Interviewer: This site on a bacterial HEPN domain-containing protein mixes nonpolar helical surface with charged side chains, so a binder has to cover one while accommodating the other.

The target is: MNSNLHNGVSELVGASRQRLADAQALLNPSRWRGAMYMAGYAVECLLKTRLMHIYDCKNLRELEDLLRQRSILSADRTVFTHRLEDLLRLTPGYNRLKQNRDLWHMFHAVNLWTPQWRYTAKQATQQEATRFLTRIENILHWINNNL

The starting minibinder is: SRREFQERQLRELVRALRERGLGELADVVERGARDPDPERGFRAFAAALRVLRERGDEELFDRLFMVFVDRPMDPVIKALSRMRRELQ

This is the structural model for those sequences.
């Protein structure tokens, strides 16, 4: 994802503090919010790279151009999205995942993820974080084996 | 094949890093990708991600992360399991 968070002085200061928190989350896995953010980002990135492989594209720009050329991607959508379901819809596995009740439930919960999770001051509970990370693990495993 | 795709993405990333004057980071990524120990490889990629995050190079960070998550998934899943255990 290309970041649009670097506009204006106050946004620049906020982005700098969030970048430090993101780096600390990579070094300190007990930072629950950062871990949850990075886990959702992993799903986003894996879906994007599998789409590039599926459609034999070198980068996301080529992927978007190809999907528009083939009328797979509508004019109001983009592959540069953070919306996990939007990315999944573009894979050949969307209906297959949707037909698996347990996995679909897990994906639906994971799909609540947004990149704004890295900026929220609200702390996740231990139970919320554990449940989310477990669901992420299952979804990453499924993507790896099916896409 | 997926393996061929993954190798091409890695080569393009390494080239991009070198073109931006980040040759030491490119070496770290290349060595990590070829390390027979998945944990050392994972740590090399994590270290490189940290450097790019600290530099604010969001484009290269995203590209490296896409290569990182598309490696054999066992180290990524083990890292998530480790984080989950630490929450308990």
């Amino acid at each position: 994802m290309n970041s649009n968070l670097h506009n204006g002085v106050s946004e620049l200061v906020g982005a700098s503090r969030q970048r430090l928190a993101d780096a600390q989350a990579l070094l300190n896995p007990s930072r629950w919010r950062g871990a949850m953010y990075m886990a959702g980002y992993a799903v986003e990135c894996l879906l994007k790279t599998r789409l590039m492989h599926i459609y034999d594209c070198k980068n996301l720009r080529e992927l978007e151009d190809l999907l528009r050329q083939r009328s797979i991607l509508s004019a109001d959508r983009t592959v540069f999205t953070h919306r996990l379901e939007d990315l999944l819809r573009l894979t050949p596995g969307y209906n297959r995942l949707k037909q698996n009740r347990d996995l679909w439930h897990m994906f639906h919960a994971v799909n609540l993820w947004t990149p704004q999770w890295r900026y929220t001051a609200k702390q996740a509970t231990q139970q919320e974080a554990t449940r989310f990370l477990t669901r992420i693990e299952n979804i990453l495993h499924w993507i790896n084996n099916n896409l | 094949s997926r393996r061929e795709f993954q190798e091409r993405q890695l080569r393009e990333l390494v080239r991009a890093l070198r073109e931006r004057g980040l040759g030491e980071l490119a070496d770290v990524v290349e060595r990590g990708a070829r390390d027979p120990d998945p944990e050392r490889g994972f740590r090399a990629f994590a270290a490189a991600l940290r450097v790019l995050r600290e530099r604010g190079d969001e484009e290269l960070f995203d590209r490296l992360f896409m290569v990182f998550v598309d490696r054999p998934m066992d180290p990524v899943i083990k890292a998530l399991s480790r984080m989950r255990r630490e929450l308990q």

How do they meet?

Designer: Mostly through the binder's fourth helix, with its first helix at one edge. All the structures and outcomes here are computed predictions about the interface, not measurements.

Interviewer: Is the binder with R2K and F65W worth pursuing?

Designer: No, it is predicted to bind far worse. Binder Arg2 contacts target Arg50 and His53, while Phe65, in the fourth helix, nestles among target Met38, Tyr41, Ala42 and Cys45. The variant has no reliable pose. Tryptophan may be too bulky, though either substitution could be responsible.

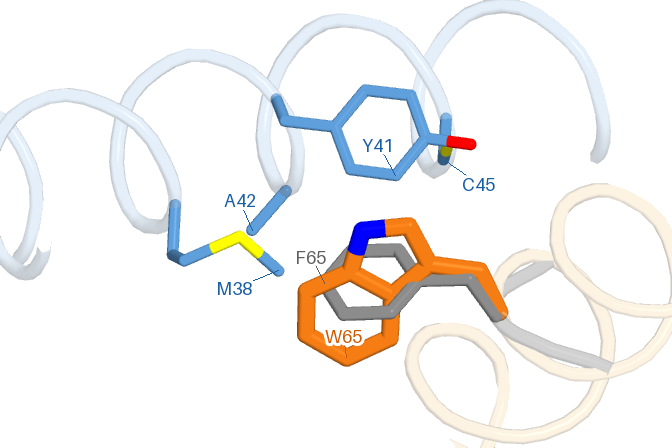
F65W is overlaid on the earlier pose, with the old side chain gray, the new orange, and target Met38, Tyr41, Ala42 and Cys45 blue. Here and below, any dashes link polar atoms that lie close in one sampled model; the discussion ignores those that don't recur across predictions.

Interviewer: Would E58A with E86D make binding worse or better?

Designer: Neither, in the prediction. These fourth-helix positions make no lasting target contact before or after, which probably explains the tolerance. The starting design stays.

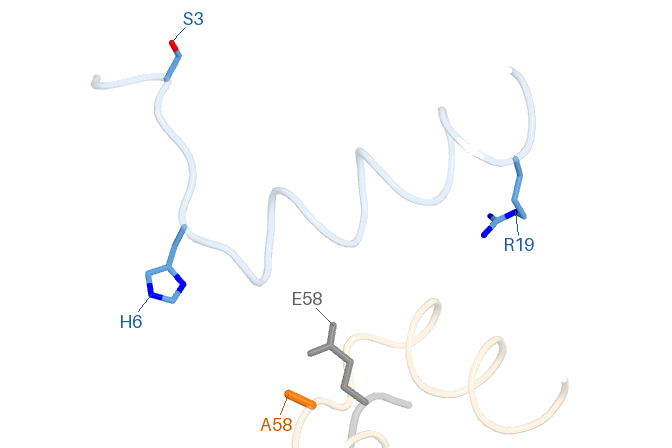
E58A is shown with target Ser3, His6 and Arg19.

Interviewer: How would you classify D70I with M73L?

Designer: Predicted binding is greatly decreased. In the fourth helix, Asp70 touches target Thr49 and forms a salt bridge with Arg50, while binder Met73 lies against target Leu46 and Leu140. No dependable pose remains. Isoleucine cannot pair charges, and branched leucine may fit less well than flexible methionine.

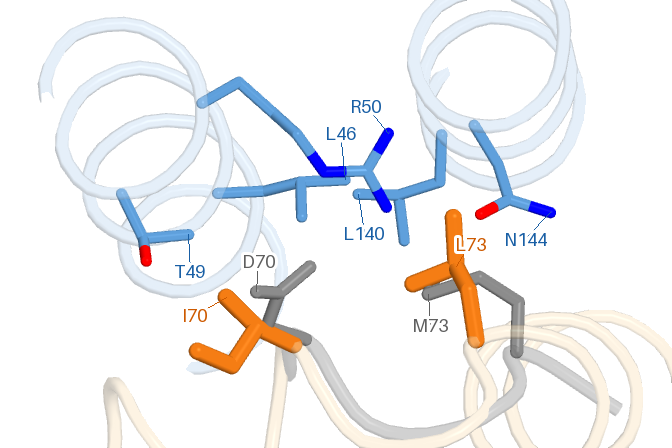
D70I and M73L are overlaid on the earlier pose beside target Leu46, Thr49, Arg50 and Leu140.

Interviewer: Do S1A and R53E improve affinity?

Designer: No, predicted affinity drops. Binder position 1 grazes target His53 either way. Arg53, in the third helix, sits near target Arg118, so reversing its charge looks attractive, but glutamate finds no steady partner. The contacts don't explain the loss.

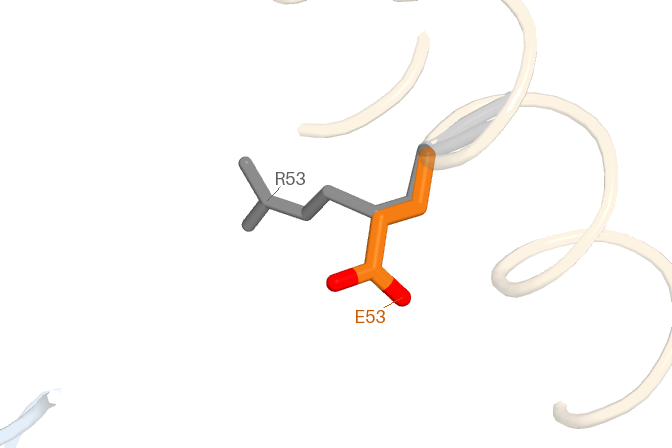
R53E is shown with no target residue close enough to draw.

Interviewer: What do E58L and F65W do to the interaction?

Designer: They are predicted to loosen it greatly, leaving no trustworthy pose. Binder Glu58 has no steady contact to lose, whereas Phe65 fits against the target helix bearing Tyr41. Both designs containing Trp65 fare badly, which points to crowding, though neither isolates it.

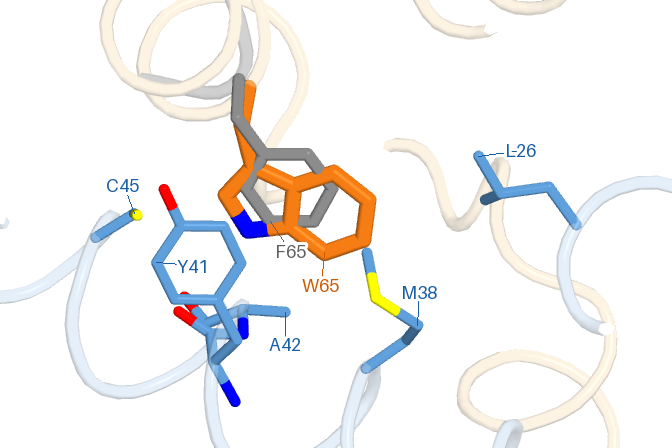
F65W is overlaid on the earlier pose among target Leu26, Met38, Tyr41, Ala42 and Cys45.

Interviewer: Is F5N with M73T worth pursuing?

Designer: No, computed binding is far worse. Phe5, in the first helix, covers target Met52 and His53, and binder Met73 covers target leucines. Smaller, polar replacements probably give up that nonpolar packing, although the new pose is too uncertain to read.

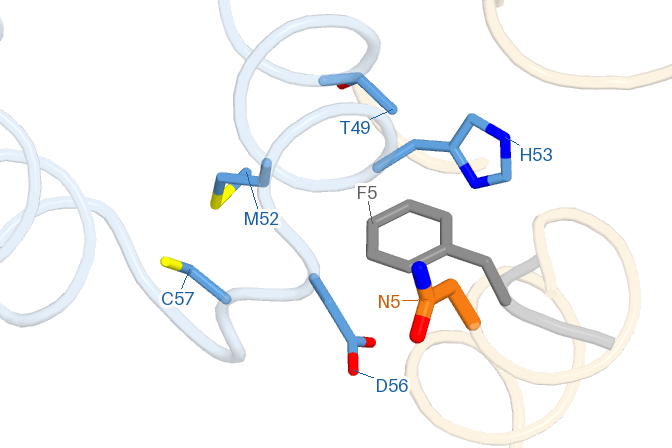
F5N is shown with target Thr49, Met52 and His53.

Interviewer: Would D70E with M83Q bind worse or better?

Designer: Far worse, by prediction. Binder Glu70 keeps the salt bridge to target Arg50, and Gln83, farther along the fourth helix, touches target Ala35 as methionine does. However, the pose shifts and binder Arg2 loses its backbone hydrogen bond to target His53. The longer acid or the added polarity may be responsible.

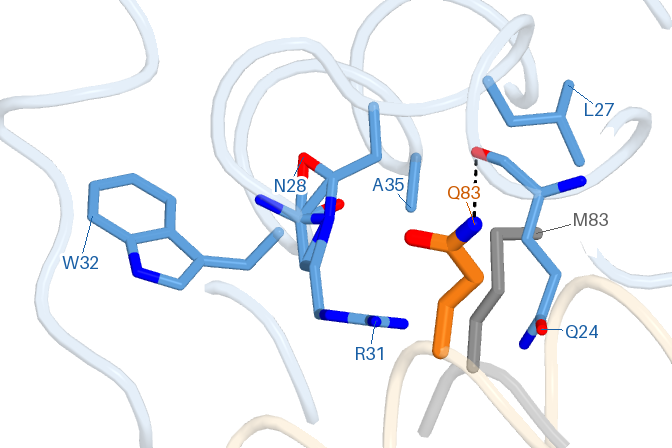
M83Q is shown with target Leu27, Asn28, Trp32 and Ala35.

Interviewer: How would you classify D62W with D70R?

Designer: Modelled binding is sharply decreased. Binder Asp62's hydrogen bond to target Tyr41 disappears, as does the salt bridge to target Arg50. In a different pose, the tryptophan meets target Thr91 and Pro92, and the arginine bonds to target Ile54's backbone. Repulsion from Arg50 may encourage that move.

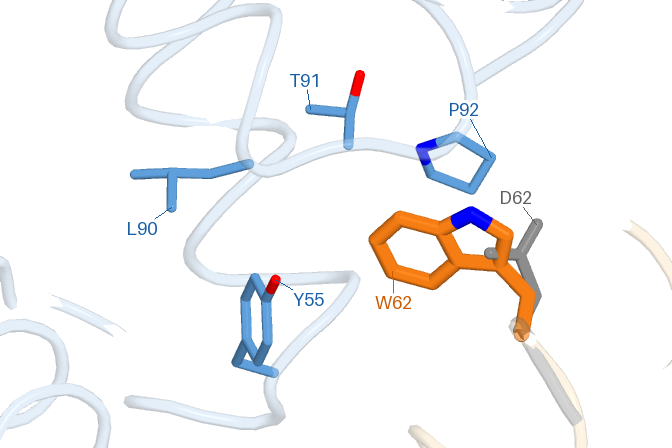
D62W is shown with target Tyr55, Leu90, Thr91 and Pro92.

Interviewer: Do F5W and D62E improve affinity?

Designer: Yes, predicted affinity improves. As the pose shifts, binder Trp5 keeps target Met52 and His53, adds Thr49, and hydrogen-bonds to Cys57's backbone, which phenylalanine's ring cannot do. Binder Glu62 retains the bond to target Tyr41, though it approaches like-charged Glu44. Tryptophan's contribution is plausible but not isolated. Both substitutions carry forward in the best design so far.

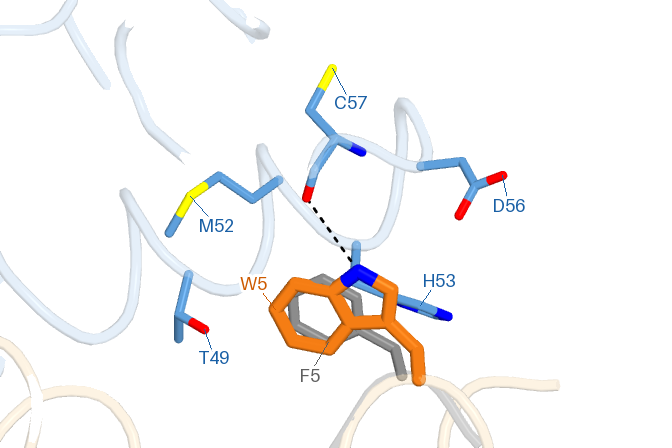
F5W is shown with target Thr49, Met52, His53 and Cys57.

Interviewer: What do D70S and M73I do to that design's interaction?

Designer: They loosen it greatly in the model. Binder Ser70 still touches target Thr49 but loses the Arg50 salt bridge. Binder Ile73 keeps only target Asn144, giving up Leu46 and Leu140. New packing elsewhere in the shifted pose apparently cannot compensate.

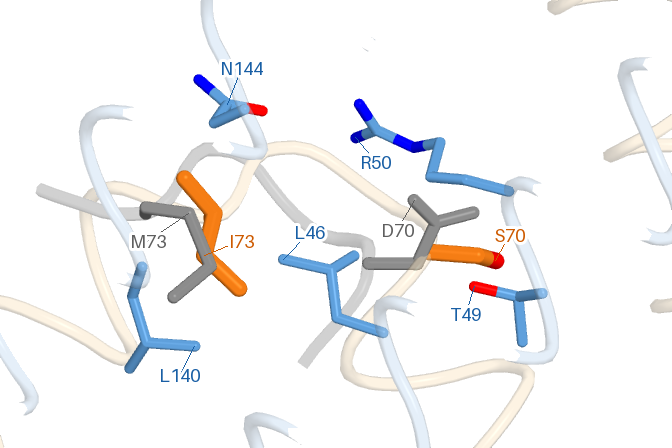
D70S and M73I are shown with target Leu46, Thr49, Arg50, Leu140 and Asn144.

Interviewer: Is P38S with L80F worth pursuing?

Designer: No, the pair is predicted to bind worse. Leu80, in the fourth helix, only skims the target, while phenylalanine settles against target Met38, Ala39, Ala42 and Leu140. Binder position 38, in the third helix, has no steady contact either way. The pose shifts, but the contacts leave the decline unexplained.

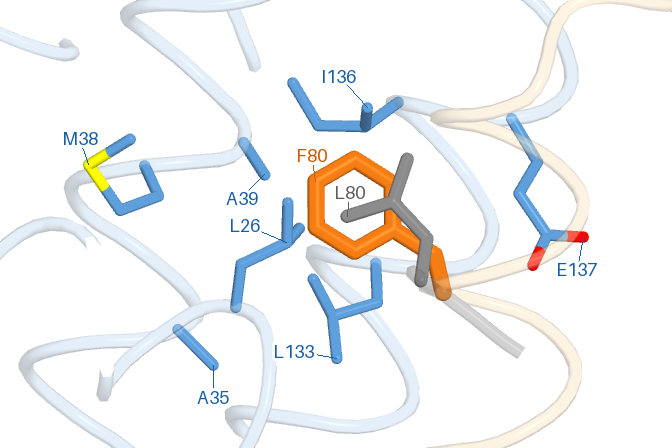
L80F is shown with target Met38, Ala39 and Leu133.

Interviewer: Would F65L with L80K make binding worse or better?

Designer: Far worse, as modelled. The binder sits differently, with its Leu65 keeping target Tyr41 and Cys45 and gaining Val9, but losing Met38 and Ala42. Binder Lys80 finds no stable contact. This largely nonpolar patch probably suits an aromatic ring and disfavors a buried charge.

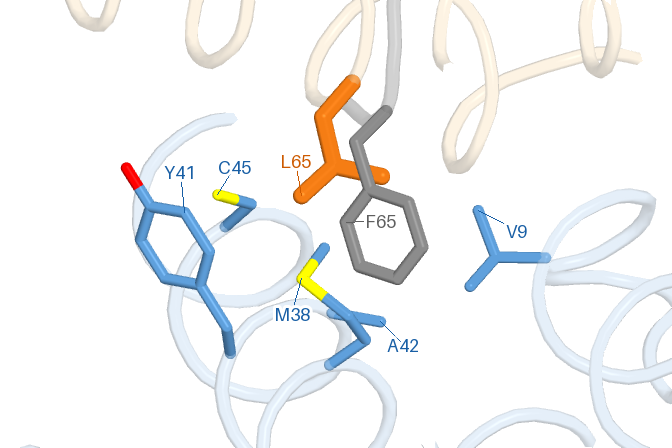
F65L is shown with target Val9, Met38, Tyr41, Ala42 and Cys45.

Interviewer: How would you classify A47M with M66H?

Designer: Expected binding is greatly decreased. Position 47, in the third helix, goes from brushing target Val13 to resting on Leu26 and Leu27. In the fourth helix, position 66 leaves target Cys45 and Lys48 for Leu60. Rigid, polar histidine may be a poor replacement for methionine's pliable chain.

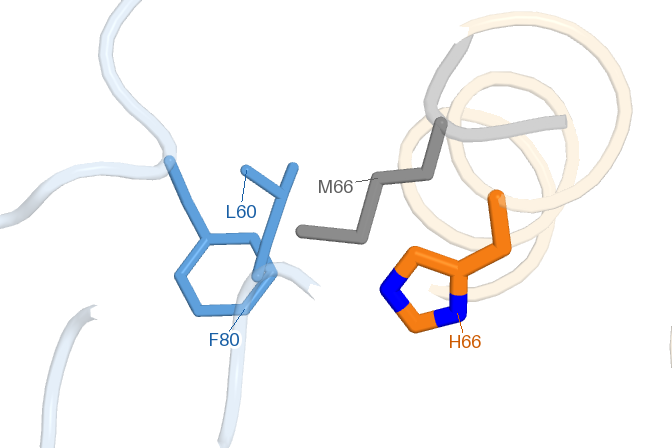
M66H is shown with target Leu60 and Phe80.

Interviewer: Do R2L and W5N improve affinity?

Designer: No, computed affinity falls steeply, and no convincing pose emerges. Leucine cannot reproduce binder Arg2's side-chain hydrogen bond to target Leu147's backbone. Asparagine lacks the broad ring that binder Trp5 lays over target Thr49, Met52 and His53. Either loss could matter.

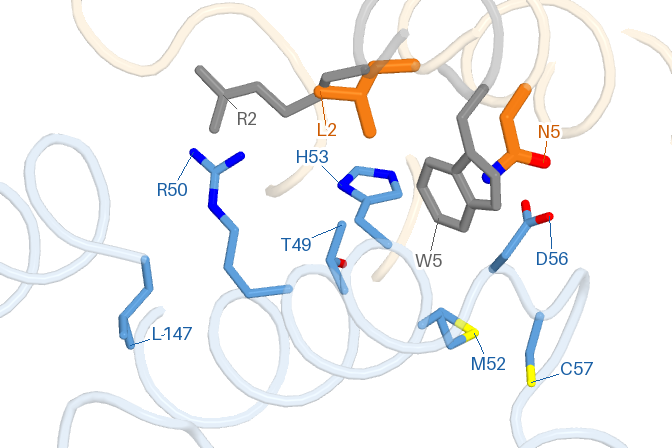
R2L and W5N are shown with target Arg50, Met52, His53, Cys57 and Leu147.

Interviewer: What do Q9R and E62S do to the interaction?

Designer: They are predicted to loosen it. Gln9, in the first helix, only brushes target Cys57 and Lys58, whereas arginine bonds to Lys58's backbone. Binder Ser62 keeps the bond to target Tyr41 and removes the like charge near Glu44. The pose shifts, but these seemingly helpful contacts don't account for the result.

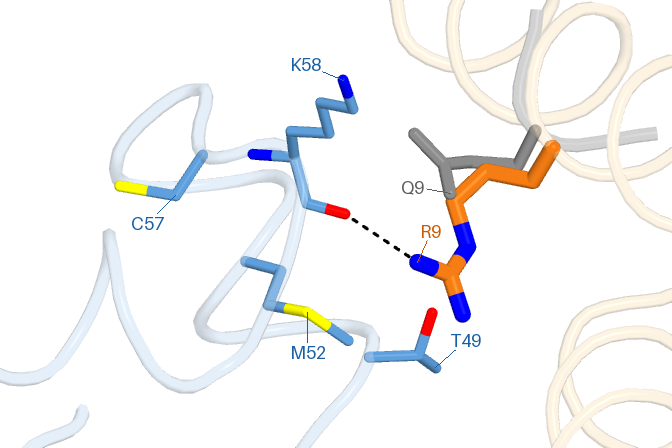
Q9R is shown with target Thr49, Met52, Cys57 and Lys58.

Interviewer: Is Q9E with V28A worth pursuing?

Designer: No, predicted binding is far worse, with no reliable pose. Binder Gln9 touches the target lightly, and Val28, in the second helix, makes no steady contact. The new charge or weaker packing within the binder might matter, but the contacts offer no answer.

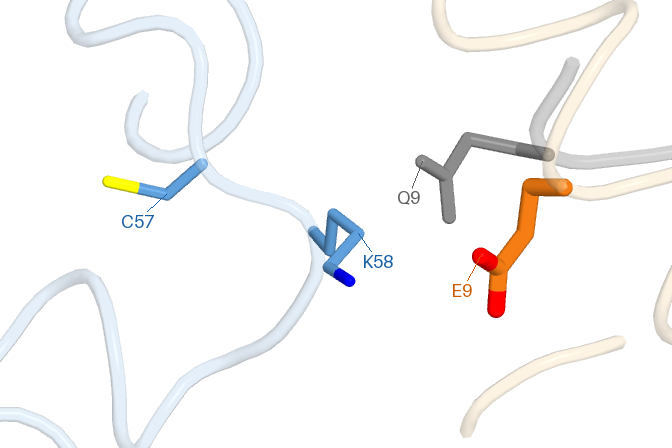
Q9E is overlaid on the earlier pose beside target Cys57 and Lys58.

Interviewer: Would W5L with R50E bind worse or better?

Designer: Far worse, by prediction. Binder Leu5 merely grazes target Lys58, losing tryptophan's packing and hydrogen bond. The binder's position 50, in the third helix, gains a bond to target Tyr41, but binder Phe65 and Val69 lose some packing as the pose shifts. Nonpolar character alone may be insufficient at position 5.

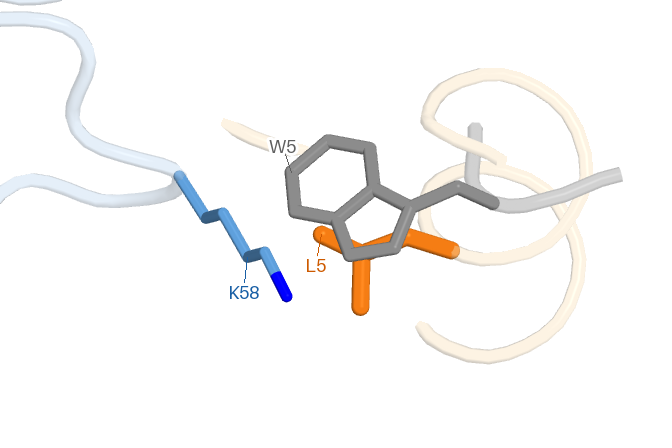
W5L is shown with target Lys58.

Interviewer: How would you classify R8A with Q9F?

Designer: Modelled binding is decreased. Both first-helix positions give up light contacts around target Asp56, Cys57 and Lys58, although the phenylalanine gains packing against target Met52. Removing a positive charge near Asp56 may cost more than that ring supplies.

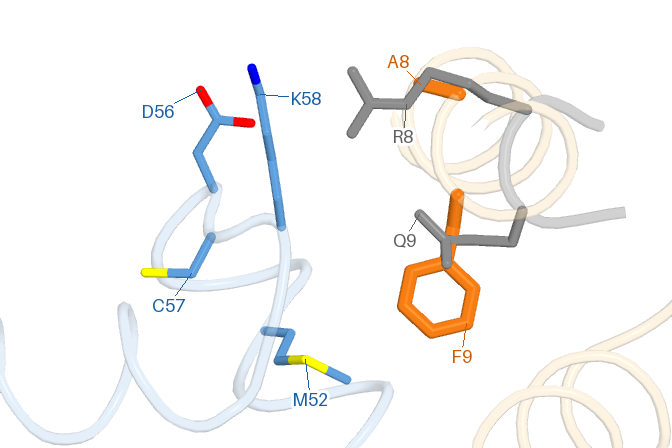
R8A and Q9F are shown with target Met52, Asp56, Cys57 and Lys58.

Interviewer: Do P72Y and L80F improve affinity?

Designer: Yes, predicted affinity improves greatly, and both are kept. Binder Phe80 again replaces glancing contacts with packing against target Met38, Ala39, Ala42 and Leu140. The shifted pose sacrifices hydrogen bonds to target His53 and Thr134 but adds packing from binder Met66, Ile77 and Arg84.

Binder position 72 has no steady contact before or after, though replacing proline may let the fourth helix settle differently. Because L80F fares worse alongside P38S, phenylalanine alone cannot take the credit.

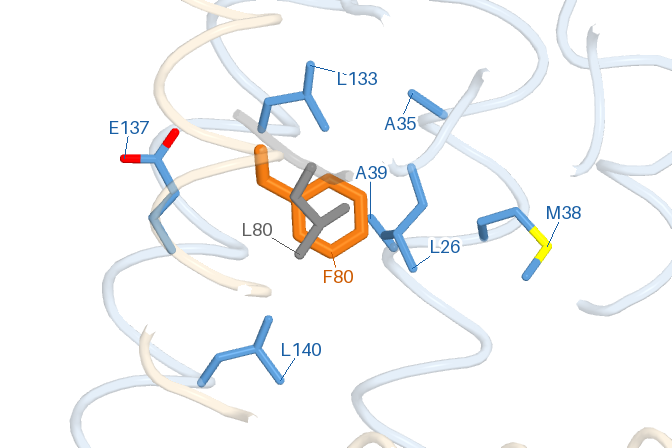
L80F is shown with target Met38, Ala39, Leu133 and Leu140.

Interviewer: Which design is best overall?

Designer: The one carrying F5W, D62E, P72Y and L80F. It is predicted to bind far better than the start, with a confidently modelled interface.

Its sequence is: SRREWQERQLRELVRALRERGLGELADVVERGARDPDPERGFRAFAAALRVLRERGDEELFERLFMVFVDRYMDPVIKAFSRMRRELQ

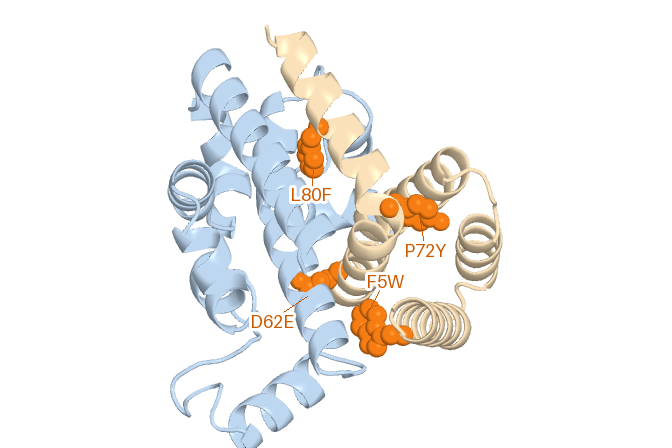
The final complex shows the target in pale blue and the binder in pale orange, with side chains that differ from the start as orange spheres.

Interviewer: So what does this target want from a binder?

Designer: The predictions favor a nonpolar face along the binder's fourth helix. Phe65 and Phe80 supply rings around target Met38 and Ala42, while binder Met66, Val69, Met73 and Ile77 cover the surface around target Cys45, Leu46 and Leu140. Salt bridges flank that face, from binder Asp70 to target Arg50 and from binder Arg84 to target Glu137, and binder Glu62 hydrogen-bonds to target Tyr41. They also favor tryptophan at binder position 5, for both packing and hydrogen bonding, and Tyr72 in combination with Phe80.

They disfavor designs that resize binder Phe65, shrink position 5, replace Asp70, Met66 or Met73, or put lysine at position 80. Those warnings are inferences from paired substitutions. An added contact is also no guarantee, since several designs gain one and still lose predicted affinity.